# Side-chain changes in a nanobody directed at a Neisseria transposase

A protein surface that mixes exposed hydrophobic side chains with lysines and arginines poses a double problem: a binder has to cover the nonpolar groups without stranding the charges away from water. The target here, a sequence from a Neisseria transposase of the IS116/IS110/IS902 family that may be a single domain, presents such a surface, mostly on helices.

Target sequence: MTKYGNRRIRGSLFMAALVAFKNNYFPAFTNRLKKAKKPKMLIIGALMRKILVVAFNLYKTETDFDKTRYQTA

Starting nanobody (VHH): QWQLVESGGGLVQAGGSLRLSCTASGFTVRDNDMGWYRQTAGNEREWVAFIFDDFEIYYADSVKGRFTISRDNAKNTVYLQMNSLKPEDTAVYYCAAFLLRRGIKVPYWGQGTPVTVSS

Co-folded model of the target and the binder:
Amino acid sequence: MTKYGNRRIRGSLFMAALVAFKNNYFPAFTNRLKKAKKPKMLIIGALMRKILVVAFNLYKTETDFDKTRYQTA
Amino acid sequence: QWQLVESGGGLVQAGGSLRLSCTASGFTVRDNDMGWYRQTAGNEREWVAFIFDDFEIYYADSVKGRFTISRDNAKNTVYLQMNSLKPEDTAVYYCAAFLLRRGIKVPYWGQGTPVTVSS
């Protein structure tokens, strides 16, 4: 496994994981790791992987319905 | 009104040093997560250094031991001390803060300060 792998993805994904961490978007997942005293960067790394899967699925399924839901907000 | 103003970028020889500054208005650096990102031509932005609101500090592997993030709460400013600079450190450097907007913590960006490291 190289140090350089996914460097291009890591930048954007890191910011998304920080957003998810700070806003508690995955509360059961994140709170379990916090209770186990895991370091923040390990938790953020795990969130990066989780977000990548979600983003990939949204990309494949189109998100037009989500756009209409948020028009009024 | 929120503002982040970066300064300190420029042209420097390989092996040299620069100190970047990011001064905040409308919120306090002490109370918020603050960080530095950089973007090279043809690449996405990459994380460089981050200081959380509980004072934990983290660095990307590519800069660890060479770069230091710090803050001066009295000046409401975050710094990035960059030592032993290499040509691959050439990028536009952005300061970021995570701020609460409409109940959601979101990134807020400065305009960036360019750094060029020549051999």

All structures and effects on binding described here come from computation rather than experiment. Residues are numbered sequentially along each chain, not by an antibody convention. Each trial changes the nanobody and is compared with the working design, the best one up to that point.

## Trial 1: E56D, F98L and K105L

With E56D in CDR2 and F98L and K105L in CDR3, computed binding goes up, and all three changes are carried forward. Binder K105 places a positive charge near target K22. Leucine removes that charge while keeping the contact with K22 and a backbone hydrogen bond to target N23. Position 98 shifts from target M15, L18 and V19 to L18 and K22, and D56 retains the salt bridge to target K40. In the framework, Y37 reaches target G11, and E44 leaves target R8 to pair with R10. Relief of repulsion is a plausible contributor, but no change is tested alone.

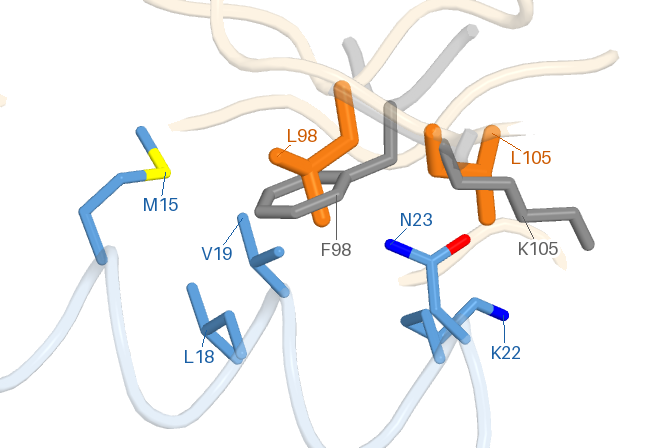
F98L and K105L, with old side chains in gray, new ones in orange and target M15, L18, V19, K22 and N23 in blue. Only one of the repeated predictions is pictured each time, with dashes for its possible hydrogen bonds; the text follows the consensus of the predictions, so the two can differ.

## Trial 2: F50G

The CDR2 change F50G comes out ahead in the prediction and joins the working design. The phenylalanine touches target F14 and L18, whereas glycine makes no lasting contact. Binder F52 gains target F14 and loses K40 and I44. Binder D53 adds a salt bridge to target K40, and binder D33 loses its packing against target K22 but keeps the charge pair. Removing the ring may let the loop settle better, although the contacts give no clear explanation.

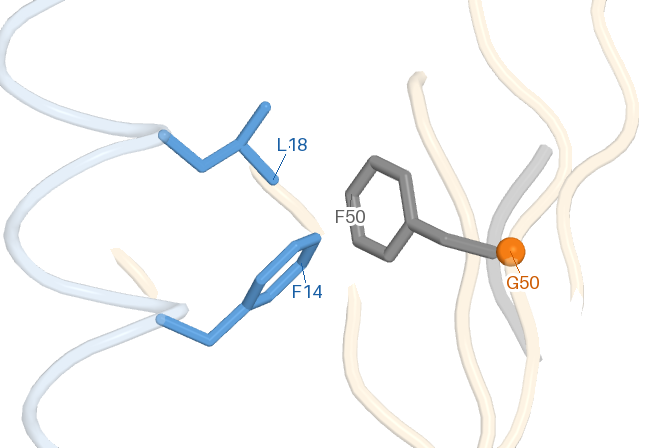
F50G beside target F14 and L18.

## Trial 3: D33M

D33M, in CDR1, is expected to hurt binding greatly. The aspartate forms a salt bridge with target K22, and the variant cannot be placed reliably on the target. Neutral methionine probably leaves that lysine short of a partner, and D33 stays.

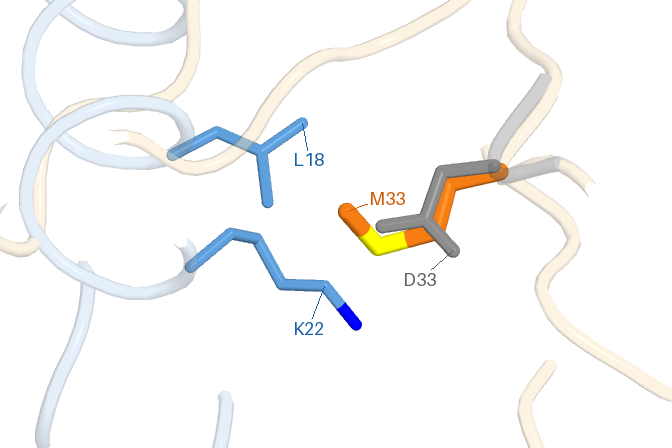
D33M laid onto the earlier design's pose, near target L18 and K22.

## Trial 4: Y58R

Computed binding goes down sharply with Y58R in CDR2, so the change is dropped. The tyrosine lies against target M41, while the arginine variant has no dependable binding geometry. Trading an aromatic face for a positive charge is likely unfavorable beside a methionine and close to target K40.

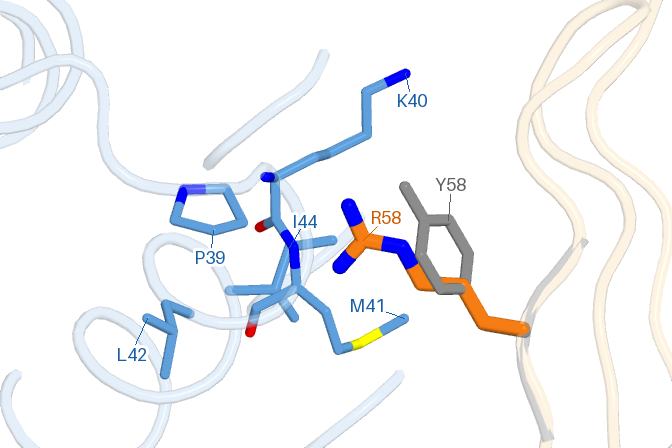
Y58R superimposed on the earlier pose, with target P39, K40, M41, L42 and I44.

## Trial 5: D33Y

D33Y comes out far behind in the prediction and is set aside. No convincing complex emerges. Tyrosine can form hydrogen bonds but, like methionine, cannot reproduce the salt bridge to target K22, which suggests that this position needs a compact acidic group.

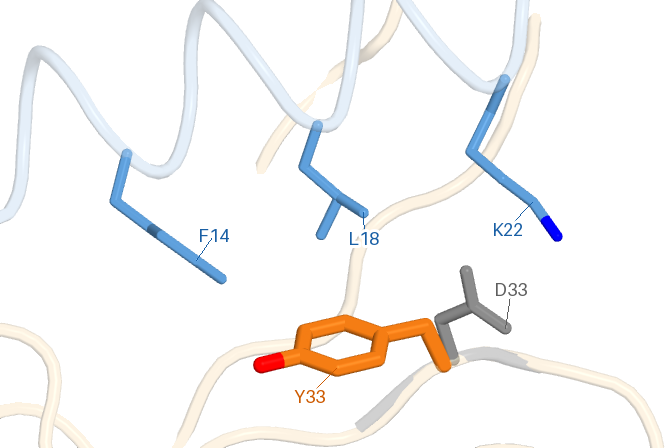
D33Y overlaid on the earlier pose, beside target F14, L18 and K22.

## Trial 6: F52Y

In CDR2, F52Y is expected to hurt severely, and F52 is retained. The phenylalanine rests on target F14 and L18, and the placement of the variant is uncertain. Tyrosine adds only a hydroxyl, which may find neither room nor a hydrogen-bond partner among these nonpolar side chains.

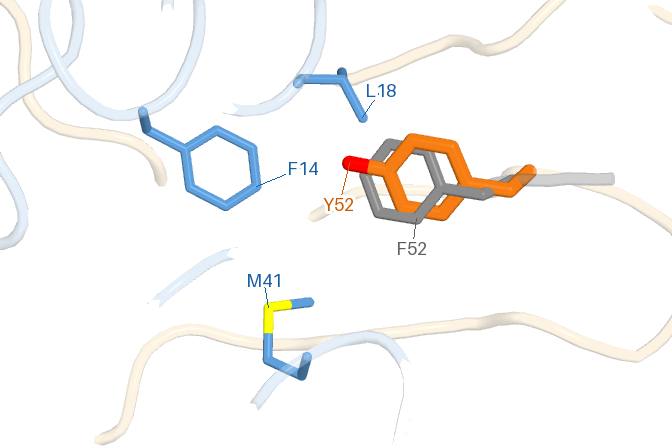
F52Y placed on the earlier pose, with target F14, L18 and M41.

## Trial 7: L98M

The CDR3 change L98M sends computed binding far down and is not kept. In the working design, the leucine contacts target M15, L18 and K22, but the variant yields no trustworthy contacts to compare. Both residues are hydrophobic and similar in size. Methionine's flexible, unbranched chain may fit less well, though the size of the loss remains unexplained.

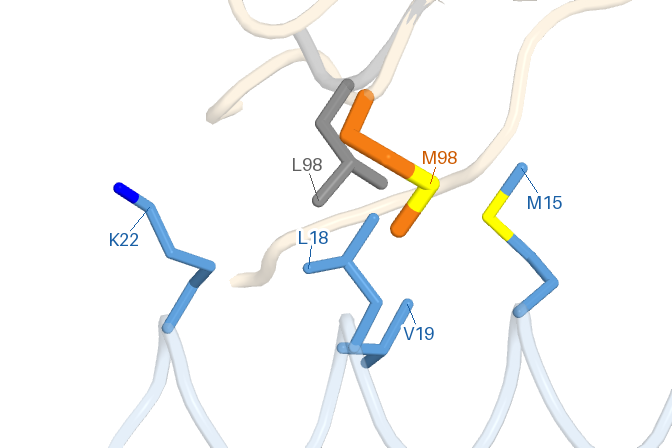
L98M laid onto the earlier pose, among target M15, L18, V19 and K22.

## Trial 8: F52R

With F52R, the nanobody falls far behind the working design in the prediction. The ring that covers target F14 and L18 is gone, and no well-defined complex results. Arginine would bring a charge onto a hydrophobic patch flanked by target K22 and K40, probably incurring both desolvation and repulsion.

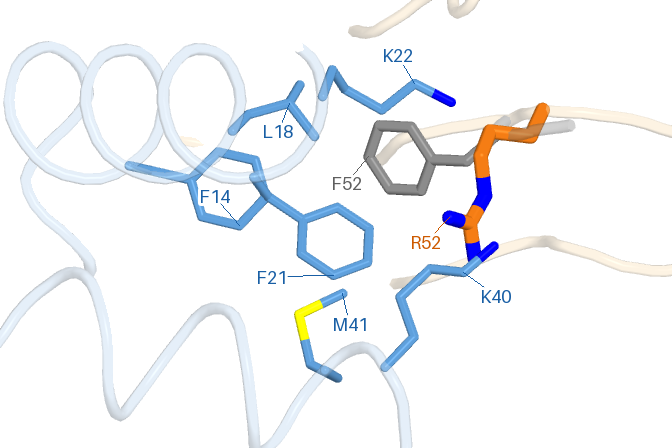
F52R superimposed on the earlier pose, with target F14, L18, F21, K22, K40 and M41.

## Trial 9: F55G

In CDR2, F55G is expected to help, and it is carried forward. Neither residue makes a consistent contact with the target, so the effect appears indirect. Binder F52 leaves target F14 and regains K40 and I44, while binder D33 again lies against target K22. Binder D53 gives up its salt bridge to target K40. Glycine allows backbone angles that other residues disfavor, and it may help the loop seat its neighbors.

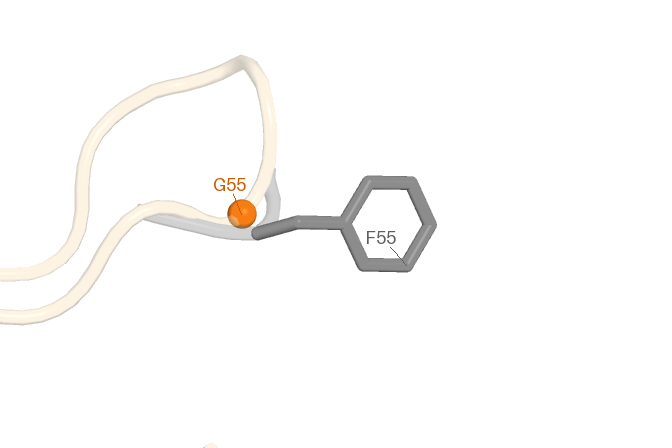
F55G, with no target residue near enough to be drawn.

## Trial 10: Y58L, L98A and V106F

Combining Y58L in CDR2 with L98A and V106F in CDR3 lowers computed binding steeply, and none is adopted. Beforehand, Y58 touches target K40 and M41, L98 touches target L18, V19 and K22, and V106 has no persistent contact. The variant has no reliable placement. Smaller side chains at 58 and 98 could leave nonpolar surface uncovered, but the three effects cannot be separated.

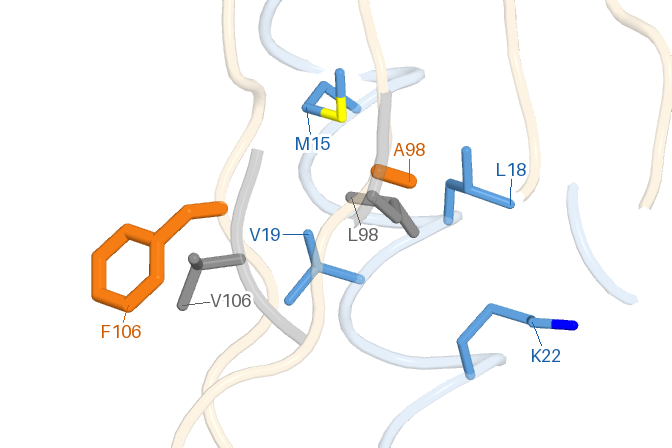
L98A and V106F overlaid on the earlier pose, near target M15, L18, V19 and K22.

## Trial 11: P107K

P107K, in CDR3, comes out behind by a wide margin in the prediction, so proline stays. It sits against target M15, whereas the bound arrangement of the variant is unresolved. Lysine may both loosen the loop and put an unsuitable charge on this nonpolar spot.

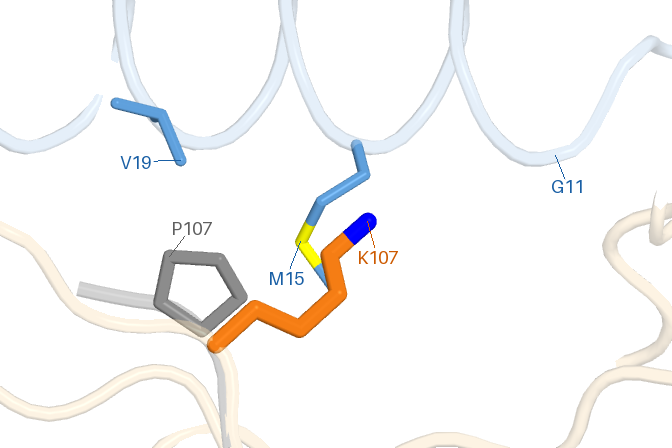
P107K placed on the earlier pose, beside target G11, M15 and V19.

## Trial 12: F52L

Computed binding drops heavily with F52L, leaving the working design as it is. F52 now spans target L18, F21, K40 and I44, and the leucine variant gives no credible complex. Hydrophobicity alone seems insufficient here, perhaps because leucine lacks the reach and flat face of the ring.

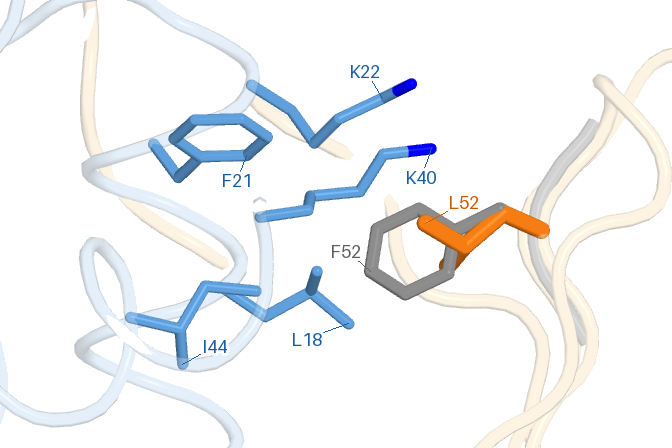
F52L laid onto the earlier pose, with target L18, F21, K22, K40 and I44.

## Trial 13: F52Q, D53N and P107M

Together, F52Q, D53N and P107M are expected to hurt greatly and are discarded. They remove the ring against target L18, F21, K40 and I44, a charge paired with target K22, and the proline against target M15. The variant cannot be positioned with confidence. Positions 52 and 107 are already sensitive to single changes, so this trial says little about D53N itself.

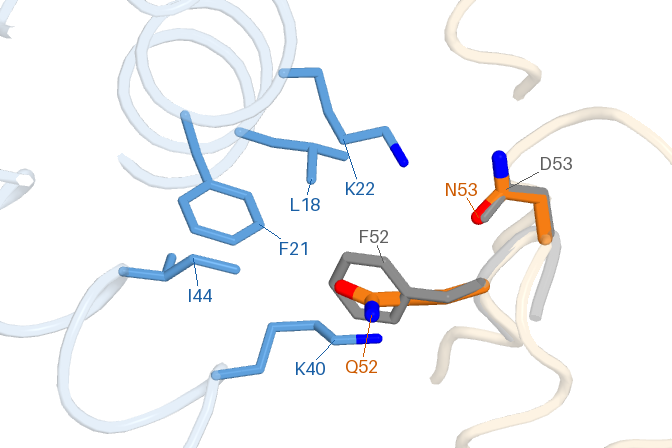
F52Q and D53N superimposed on the earlier pose, near target L18, F21, K22, K40 and I44.

## Trial 14: D33R, Y58W and P107M

The combination of D33R, Y58W and P107M comes out far behind in the prediction and is not retained. Its contacts are too uncertain to describe. Arginine would turn the salt bridge with target K22 into a meeting of like charges, tryptophan would add bulk beside target K40 and M41, and methionine would replace the rigid ring on target M15. Any of these could contribute.

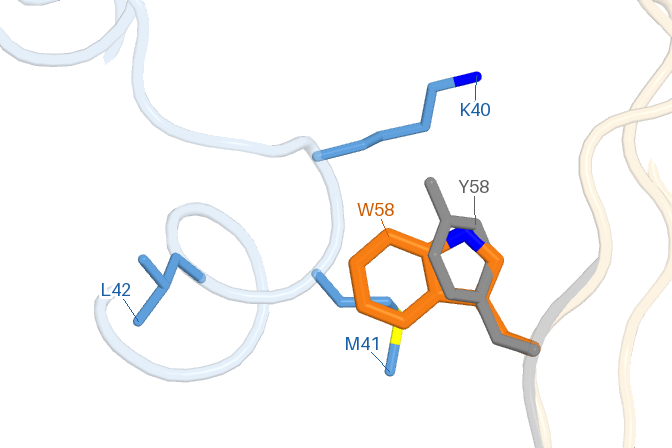
Y58W overlaid on the earlier pose, beside target K40, M41 and L42.

## Trial 15: D54S

With D54S in CDR2, computed binding goes down, and the aspartate is kept. Its salt bridge to target K40 becomes a hydrogen bond from serine, and binder Y58 loses contact with the same lysine. A neutral polar group appears to be only a partial substitute for the charge.

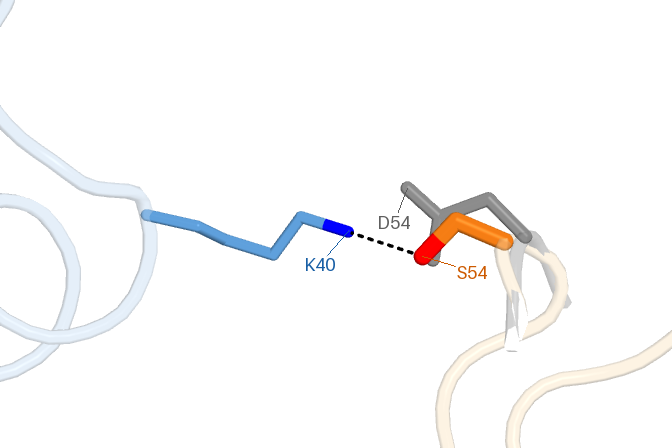
D54S next to target K40.

## Trial 16: F52V

F52V is expected to hurt severely, and the working design is unchanged. No dependable complex is predicted. The short, branched valine probably cannot span target L18, F21, K40 and I44, consistent with a position that needs both the shape and the nonpolar character of phenylalanine.

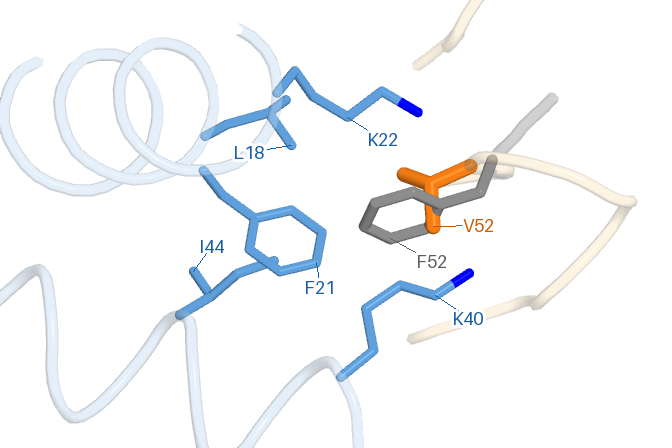
F52V placed on the earlier pose, among target L18, F21, K22, K40 and I44.

## The design with F50G, F55G, E56D, F98L and K105L

The best design overall carries the changes from trials 1, 2 and 9. It comes out far ahead of the start in the prediction, and its interface is modelled with moderate confidence.

Final sequence: QWQLVESGGGLVQAGGSLRLSCTASGFTVRDNDMGWYRQTAGNEREWVAGIFDDGDIYYADSVKGRFTISRDNAKNTVYLQMNSLKPEDTAVYYCAALLLRRGILVPYWGQGTPVTVSS

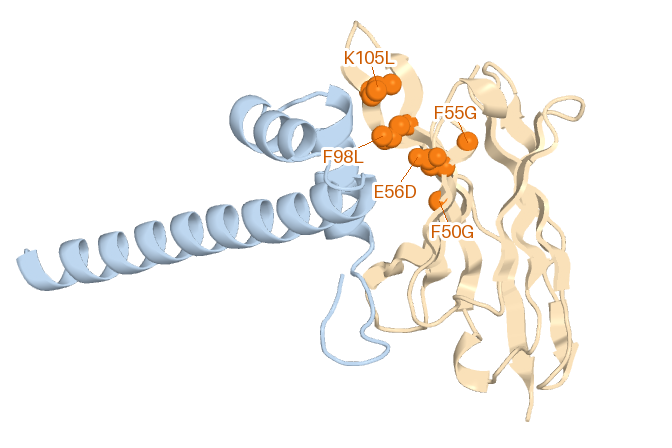
The final complex, with the target in pale blue, the binder in pale orange and side chains that differ from the start as orange spheres.

The predictions favor closely fitted hydrophobic side chains over the target's helices. Binder F52 covers target L18, F21, K40 and I44, and none of the replacements tried matches it. Binder Y58 meets target K40 and M41, binder L98 meets target L18, V19 and K22, and binder P107 meets target M15. Framework residues Y37, W47 and W109 extend this cover across target F14, M15 and M41, and the backbones of binder R45 and W47 hydrogen-bond to target G11 and I9, although no trial tests these positions.

The predictions also favor acidic partners for the target's lysines: binder D33 and D53 for K22, and binder D54 and D56 for K40, with single-change evidence at 33 and 54. Glycine is preferred to phenylalanine at binder positions 50 and 55, and a neutral leucine at 105 is part of a favorable combination. The changes to avoid are those that remove the acids, bring positive charge near the target's lysines or onto its hydrophobic patch, or replace binder F52 or L98, even with a chemically similar residue.